The target is a YbgC/FadM family acyl-CoA thioesterase from Actinomycetota.

Target sequence: MAPLRWTFRVRYHECDPQGIVFNAHYVTYFDMTVAEMMREAFPEGGYFGMIETHGVDFVVAELNVRFLASARYDDELELAAEITAVGTTSMQIKVTASRAGELLAEGALRYVWVDAKTWKKTPIPETVLAALEPFRGA

Starting nanobody, numbered sequentially rather than by an antibody scheme: EVKLVESGGGLVQPGGSLRLSCAASGSISSLYSIGWYRQTPGKQRDLVADISMFGLKVYGDSVKGRFTISRDNTKNTVYLQMNSLKPEDTAVYYCYGFGKGQEDYWGQGTQVTVSS

The predicted pose of the binder on its target:
Amino acid sequence: MAPLRWTFRVRYHECDPQGIVFNAHYVTYFDMTVAEMMREAFPEGGYFGMIETHGVDFVVAELNVRFLASARYDDELELAAEITAVGTTSMQIKVTASRAGELLAEGALRYVWVDAKTWKKTPIPETVLAALEPFRGA
Amino acid sequence: EVKLVESGGGLVQPGGSLRLSCAASGSISSLYSIGWYRQTPGKQRDLVADISMFGLKVYGDSVKGRFTISRDNTKNTVYLQMNSLKPEDTAVYYCYGFGKGQEDYWGQGTQVTVSS
Repeated sequence: MAPLRWTFRVRYHECDPQGIVFNAHYVTYFDMTVAEMMREAFPEGGYFGMIETHGVDFVVAELNVRFLASARYDDELELAAEITAVGTTSMQIKVTASRAGELLAEGALRYVWVDAKTWKKTPIPETVLAALEPFRGA
Repeated sequence: EVKLVESGGGLVQPGGSLRLSCAASGSISSLYSIGWYRQTPGKQRDLVADISMFGLKVYGDSVKGRFTISRDNTKNTVYLQMNSLKPEDTAVYYCYGFGKGQEDYWGQGTQVTVSS
């Protein structure tokens, strides 16, 4: 068990003139964190390698975000992501963004898995589930 | 090591449309996201639109409903369709890519001018 943990530093262009991060960027930060999870789960090409090898893709079906406190220019953000539920064709991931232990935002993302060619819902392949198992929460 | 080249800027009347293109050279799989920022003289660059590697799109508040970002992975190109243009949309538009090594990639910029 482990949440995927990842850090990055807030850049100037993500902020308003007072140096406060625009809320829209938290969505992007969560998405980047899921991208890092896919990079670790699929070492040969990450997300795109998964598509090529397994013939599946996923799309965001639902996104809920709670904004609790503001990030600022040059903050080092700690992102943590874990898979909280897996269905036949669906997957839920919780992502948090923190600064020095202070929770700034949290997101819940629900994904639907599809066949990469037909775009119809498809069961998550067992090989893909195995690759994602290390990122499932307890 | 991605290079971004914008095209499609120009002069247009209010209410008109333009389509910007950003061609990426190098490995597009090395980006978390790619999108557009704009800048007027004396102001900071503002988010216009961004599209993630998973296709999640975000827009600046002033352009929602009027601009649409799209991505063609087979051509390594991102498009910004700008409809219902206003004089306040006049700016230099920069293609921006955020690399997985946390690098910022900026294009040279293309001027969009909305004036009657």

All structures and binding outcomes here are computed predictions, not measurements.

The first candidate carries F98Q, in CDR3. In simulations of the complex, it is predicted to bind far less favorably than the starting nanobody. F98 rests against target R11 and M32, whereas the glutamine variant cannot be placed reliably enough to read its contacts. A flat, nonpolar ring plausibly suits the arginine and methionine side chains better than a flexible amide does. The starting sequence remains the working design.

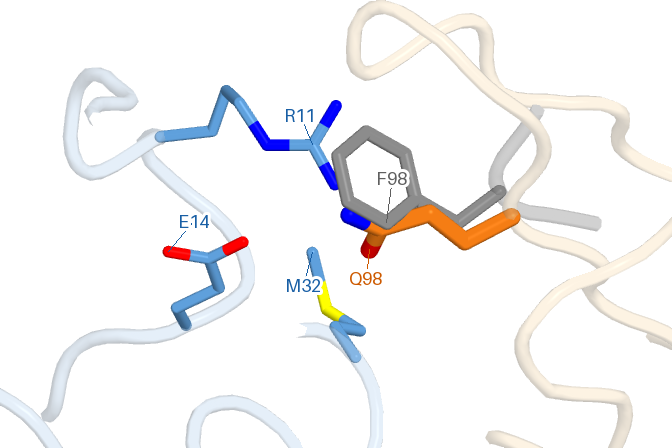
F98Q beside target R11, E14 and M32, with the old side chain in gray, the new one in orange and target residues in blue. Here and below, any dashes link polar atoms that lie close in one sampled model; the text follows the consensus of the predictions, so the two can differ.

Next is F54L, in CDR2. Between this variant and the working design, the better predicted binder is the variant. F54 lies against target D31, V34, A35, M38, Y47 and F58, a largely hydrophobic patch. Leucine reaches all of these except M38, and the neighboring binder residue M53 loses touch with target A35. The contacts alone do not explain the gain, though a smaller, branched side chain may fit the patch more comfortably. F54L joins the working design.

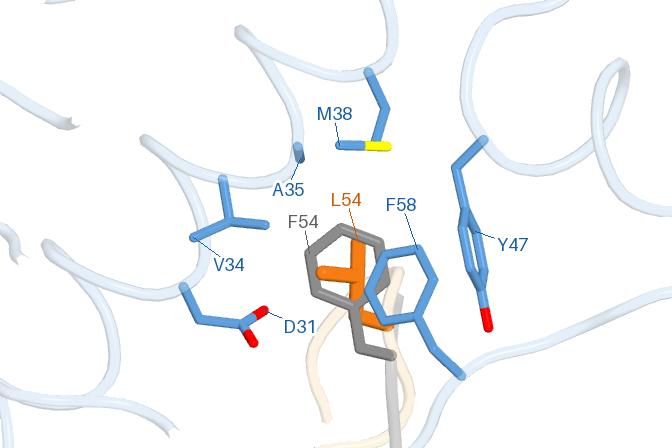
F54L with target D31, V34, A35, M38, Y47 and F58.

Taken on its own, S52T, also in CDR2, appears to favor binding in the model. Serine touches target D31 and hydrogen bonds to it. Threonine does the same and also packs against target T28. The likely benefit is the extra methyl group, which adds packing without sacrificing the hydroxyl. The working design now carries S52T and F54L.

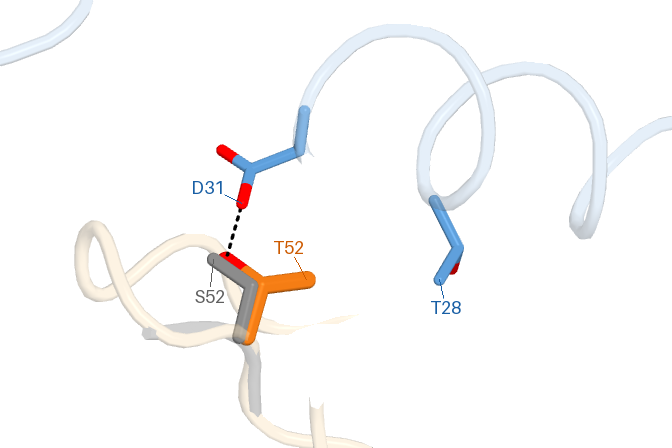
S52T with target T28 and D31.

The model says L54P greatly weakens the interface. Proline still meets target D31 and F58 but leaves V34, A35 and Y47, and binder T52 loses its contact with target T28. The ring is probably too short to cover the hydrophobic patch, and its constraint on the backbone may also disturb CDR2. Leucine stays.

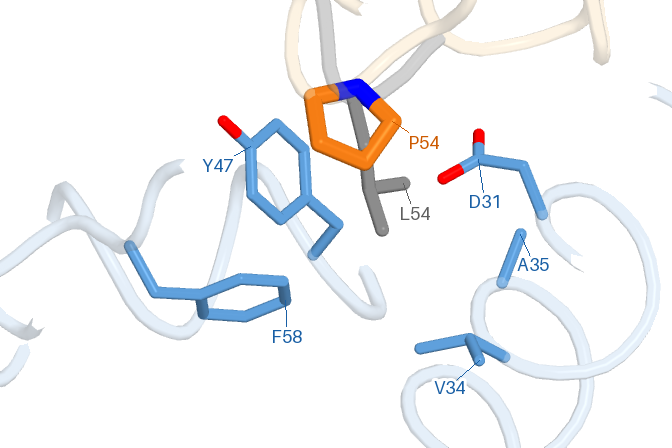
L54P with target D31, V34, A35, Y47 and F58.

With Y96D, at the base of CDR3, predicted affinity drops. In the working design, the tyrosine hydrogen bonds to target R11 and H13 and packs against H13. Aspartate forms a salt bridge with R11 but gives up H13. Elsewhere, binder Y37 gains contact with target H25, and binder D104 with target R11. The new charge pair apparently cannot replace a side chain that both covers and hydrogen bonds to the histidine, so Y96 is retained.

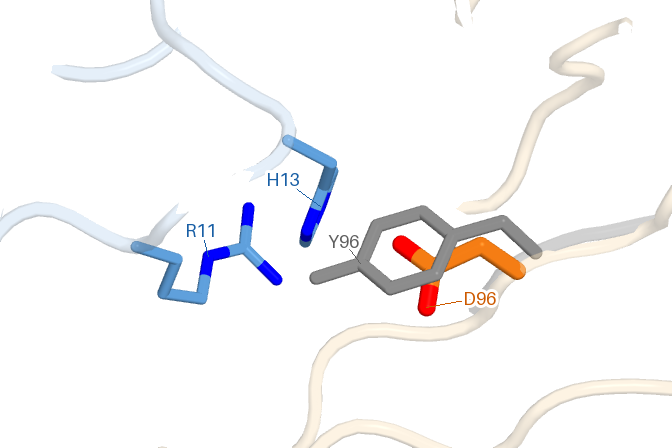
Y96D with target R11 and H13.

In the modelled complex, the L54A candidate is expected to bind much less favorably than the working design. Leucine's packing against target D31, V34, A35, Y47 and F58 disappears, leaving a hydrogen bond from the alanine backbone to D31. Together with the proline result, this suggests that a smaller side chain helps here only as long as it still reaches across the patch. The substitution is dropped.

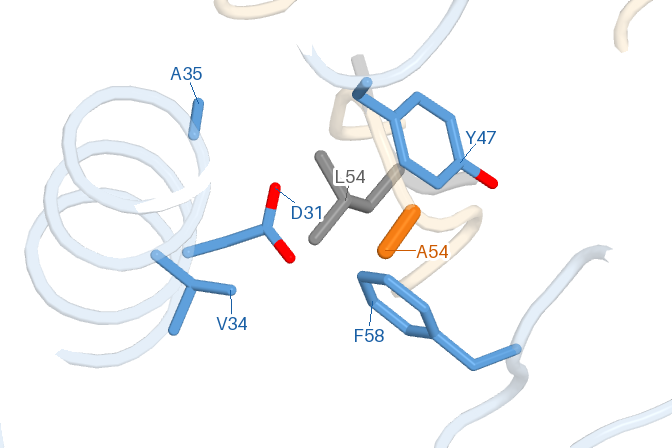
L54A with target D31, V34, A35, Y47 and F58.

The next candidate has Q102R, in CDR3, and neither it nor the working design is clearly the better predicted binder. Glutamine hydrogen bonds to the backbone of target T7, in a strand. Arginine preserves that bond and adds packing against target W6, while binder D50 picks up a hydrogen bond to target T28. Both side chains are flexible hydrogen bond donors, which may be what matters, since the added contacts bring no clear gain. Q102 stays.

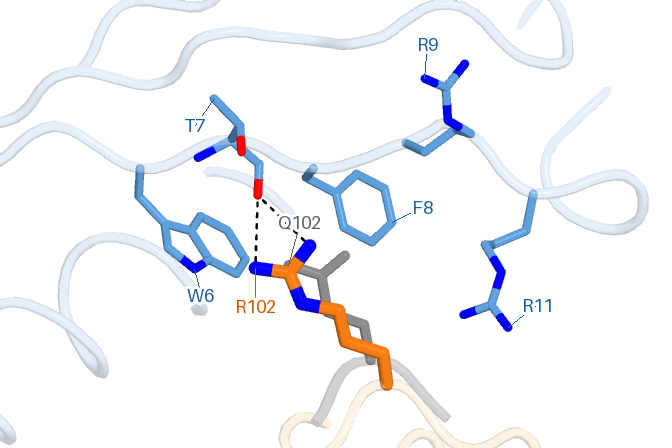
Q102R with target W6, T7, F8, R9 and R11.

By itself, Y96P appears to disfavor predicted binding strongly. The tyrosine's hydrogen bonds to target R11 and H13 vanish along with its packing, and proline makes no lasting contact. The rest of the interface shifts as well. Binder F98 moves from target R11 to H13, the backbone of binder G99 hydrogen bonds to R11, and binder K100 meets target W6. Binder S29 and V58 lose target F48 and V27, respectively. As with aspartate, losing the ring against H13 seems costly, and proline may additionally distort the base of the loop. The working design keeps Y96.

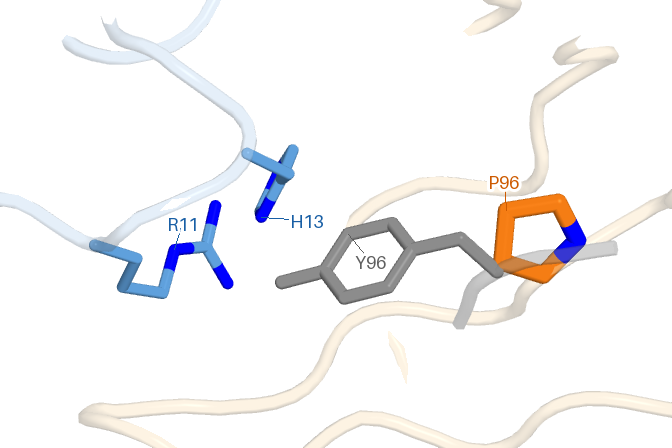
Y96P with target R11 and H13.

According to the model, L54Y severely weakens the interface. The variant has no reliable bound arrangement to compare with leucine's fit against target D31, V34, A35, Y47 and F58. Phenylalanine is tolerated here in the starting nanobody, so an aromatic ring alone is unlikely to be the problem. Tyrosine's hydroxyl may make the side chain too long or too polar for the patch. L54 remains.

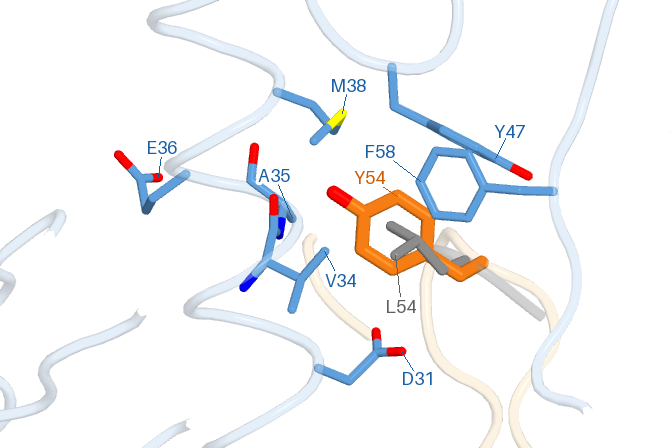
L54Y laid onto the earlier design's pose, with target D31, V34, A35, E36, M38, Y47 and F58.

Where K100P is made, in CDR3, predicted affinity is about the same. Lysine packs against target R39, which also brings two positive charges close together. Proline removes the charge but only grazes R39. Relief of repulsion may offset the lost packing, or the position may simply contribute little. With no clear gain, K100 is kept.

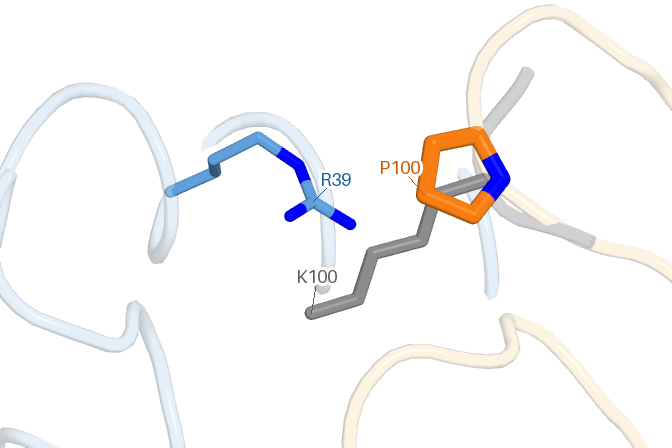
K100P with target R39.

F98Q is now tried with S52T and F54L in place. This candidate is predicted to bind less favorably than the working design. Glutamine keeps phenylalanine's contacts with target R11 and M32 and adds a hydrogen bond to R11. Binder Y32 and M53 gain contact with target A35, but binder L54 loses it, and binder Q102 no longer hydrogen bonds to the target T7 backbone. The predicted penalty is milder than in the starting nanobody but points the same way: the broad ring seems to support this region better than an amide, even one that finds a partner. F98 stays.

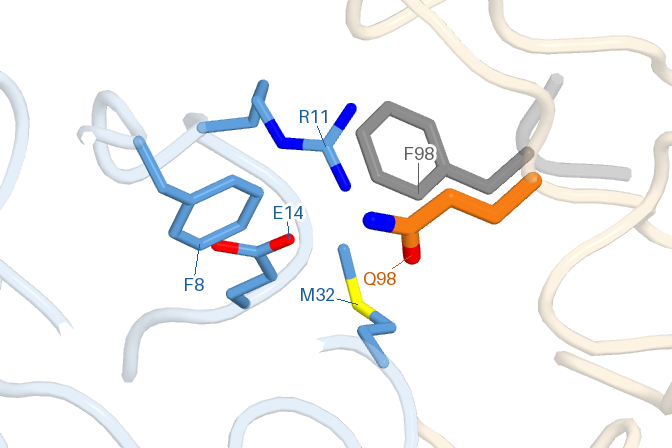
F98Q with target F8, R11, E14 and M32.

Comparing the CDR2 substitution L56I with the working design, the model finds no clear winner. Leucine sits against target V27 and V60, and isoleucine holds both while also touching target D31. The two side chains are equal in size and similarly nonpolar, so this spot seems indifferent to where the branch falls. The working design keeps L56.

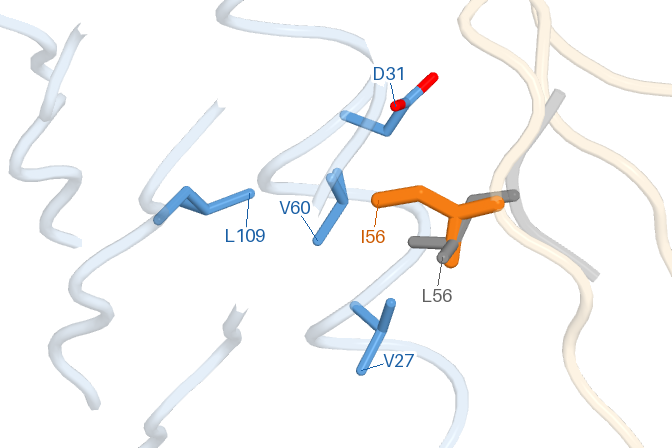
L56I with target V27, D31, V60 and L109.

Taken alone, Q102Y appears to disfavor binding heavily in the prediction. Tyrosine packs against target W6 but loses glutamine's hydrogen bond to the target T7 backbone, and binder Y32 loses its own contact with W6. The new ring may therefore be displacing an existing contact while giving up a useful polar one. It is not carried forward.

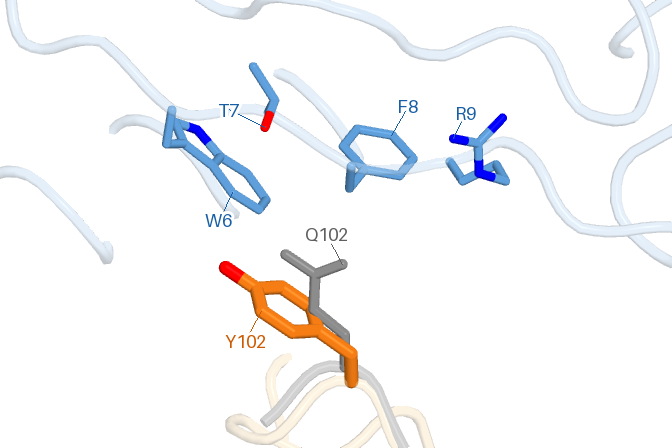
Q102Y with target W6, T7, F8 and R9.

The model says Q102H weakens the interface. Histidine also trades the hydrogen bond to the target T7 backbone for packing on target W6, although binder Y32 is not displaced, which may explain a smaller penalty than tyrosine's. Arginine touches W6 too, but keeps the bond and holds its predicted binding. The backbone hydrogen bond thus looks like the important feature of this position, and Q102 is retained.

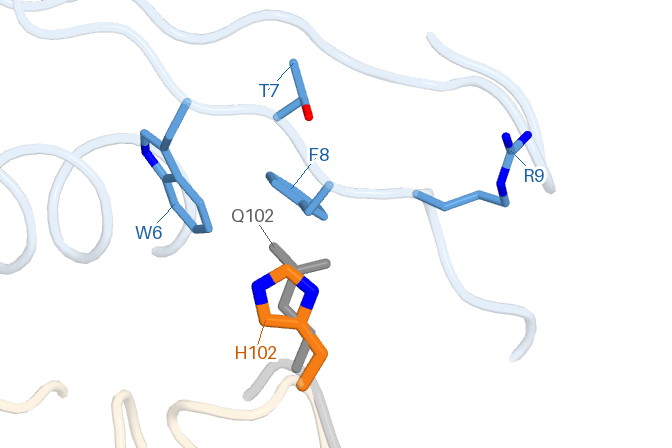
Q102H with target W6, T7, F8 and R9.

Where S33R is made, in CDR1, predicted affinity climbs. Serine only brushes target T28 and M32. Arginine packs against both and extends to a salt bridge with target E14. Around it, binder Y32 trades packing on target E36 for A35, the backbone of binder Q102 hydrogen bonds to target R11, and binder D104 packs against R11. Binder T52 loses target T28, and binder V58 loses target V27. The gain probably comes from filling underused space with a long side chain whose charged tip meets an acidic partner. S33R enters the working design.

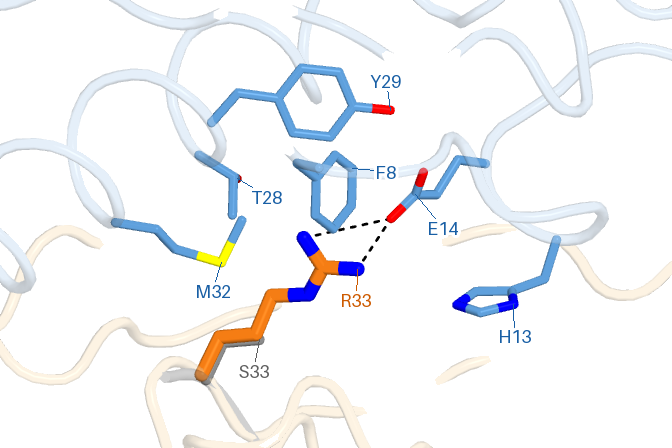
S33R with target F8, H13, E14, T28, Y29 and M32.

In simulations of the complex, the CDR1 candidate S29K is predicted to bind about as favorably as the working design. Serine and lysine both touch target F48, and the added charge finds no partner. Extra length and charge seem to offer little without a new interaction to make. S29 stays.

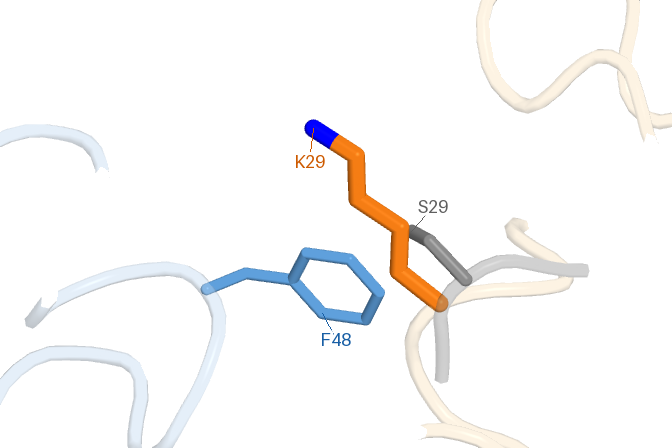
S29K with target F48.

The best design overall carries S33R, S52T and F54L. It is predicted to bind far better than the starting nanobody, and its interface is modelled with confidence.

Final sequence: EVKLVESGGGLVQPGGSLRLSCAASGSISSLYRIGWYRQTPGKQRDLVADITMLGLKVYGDSVKGRFTISRDNTKNTVYLQMNSLKPEDTAVYYCYGFGKGQEDYWGQGTQVTVSS

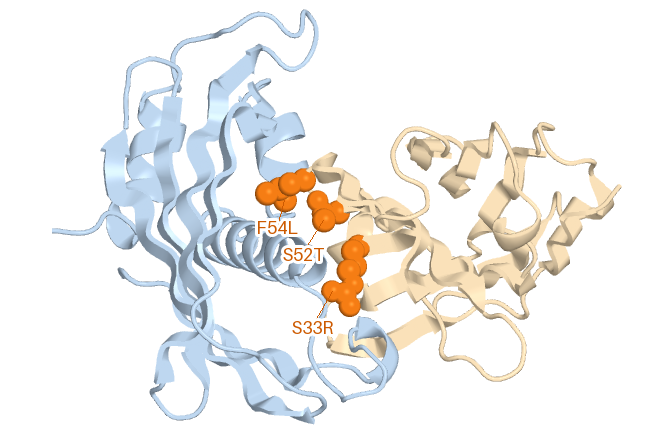
The whole final complex, with the target in pale blue, the binder in pale orange and the side chains that differ from the start as orange spheres.

Against this target, the predictions favor a medium-sized, branched hydrophobic side chain at binder position 54, covering target V34, A35, Y47 and F58. Leucine does best, phenylalanine is workable, and alanine, proline and tyrosine are to be avoided. Nearby, they favor threonine at binder position 52, hydrogen bonded to target D31, and accept leucine or isoleucine at 56, against target V27. At binder position 33 they favor arginine, long enough to lie along target T28 and M32 and pair with E14.

In CDR3, the predictions favor keeping the aromatic residues: binder Y96 against target H13, and binder F98 against target R11 and M32. Exchanging these rings for smaller polar side chains lowers predicted binding even when a salt bridge or hydrogen bond appears, and proline at 96 is worse than aspartate. Binder position 102 is best served by a flexible donor, glutamine or arginine, that reaches the target T7 backbone, rather than a ring that only leans on W6. Binder positions 29 and 100 tolerate the substitutions tried, with no clear predicted gain.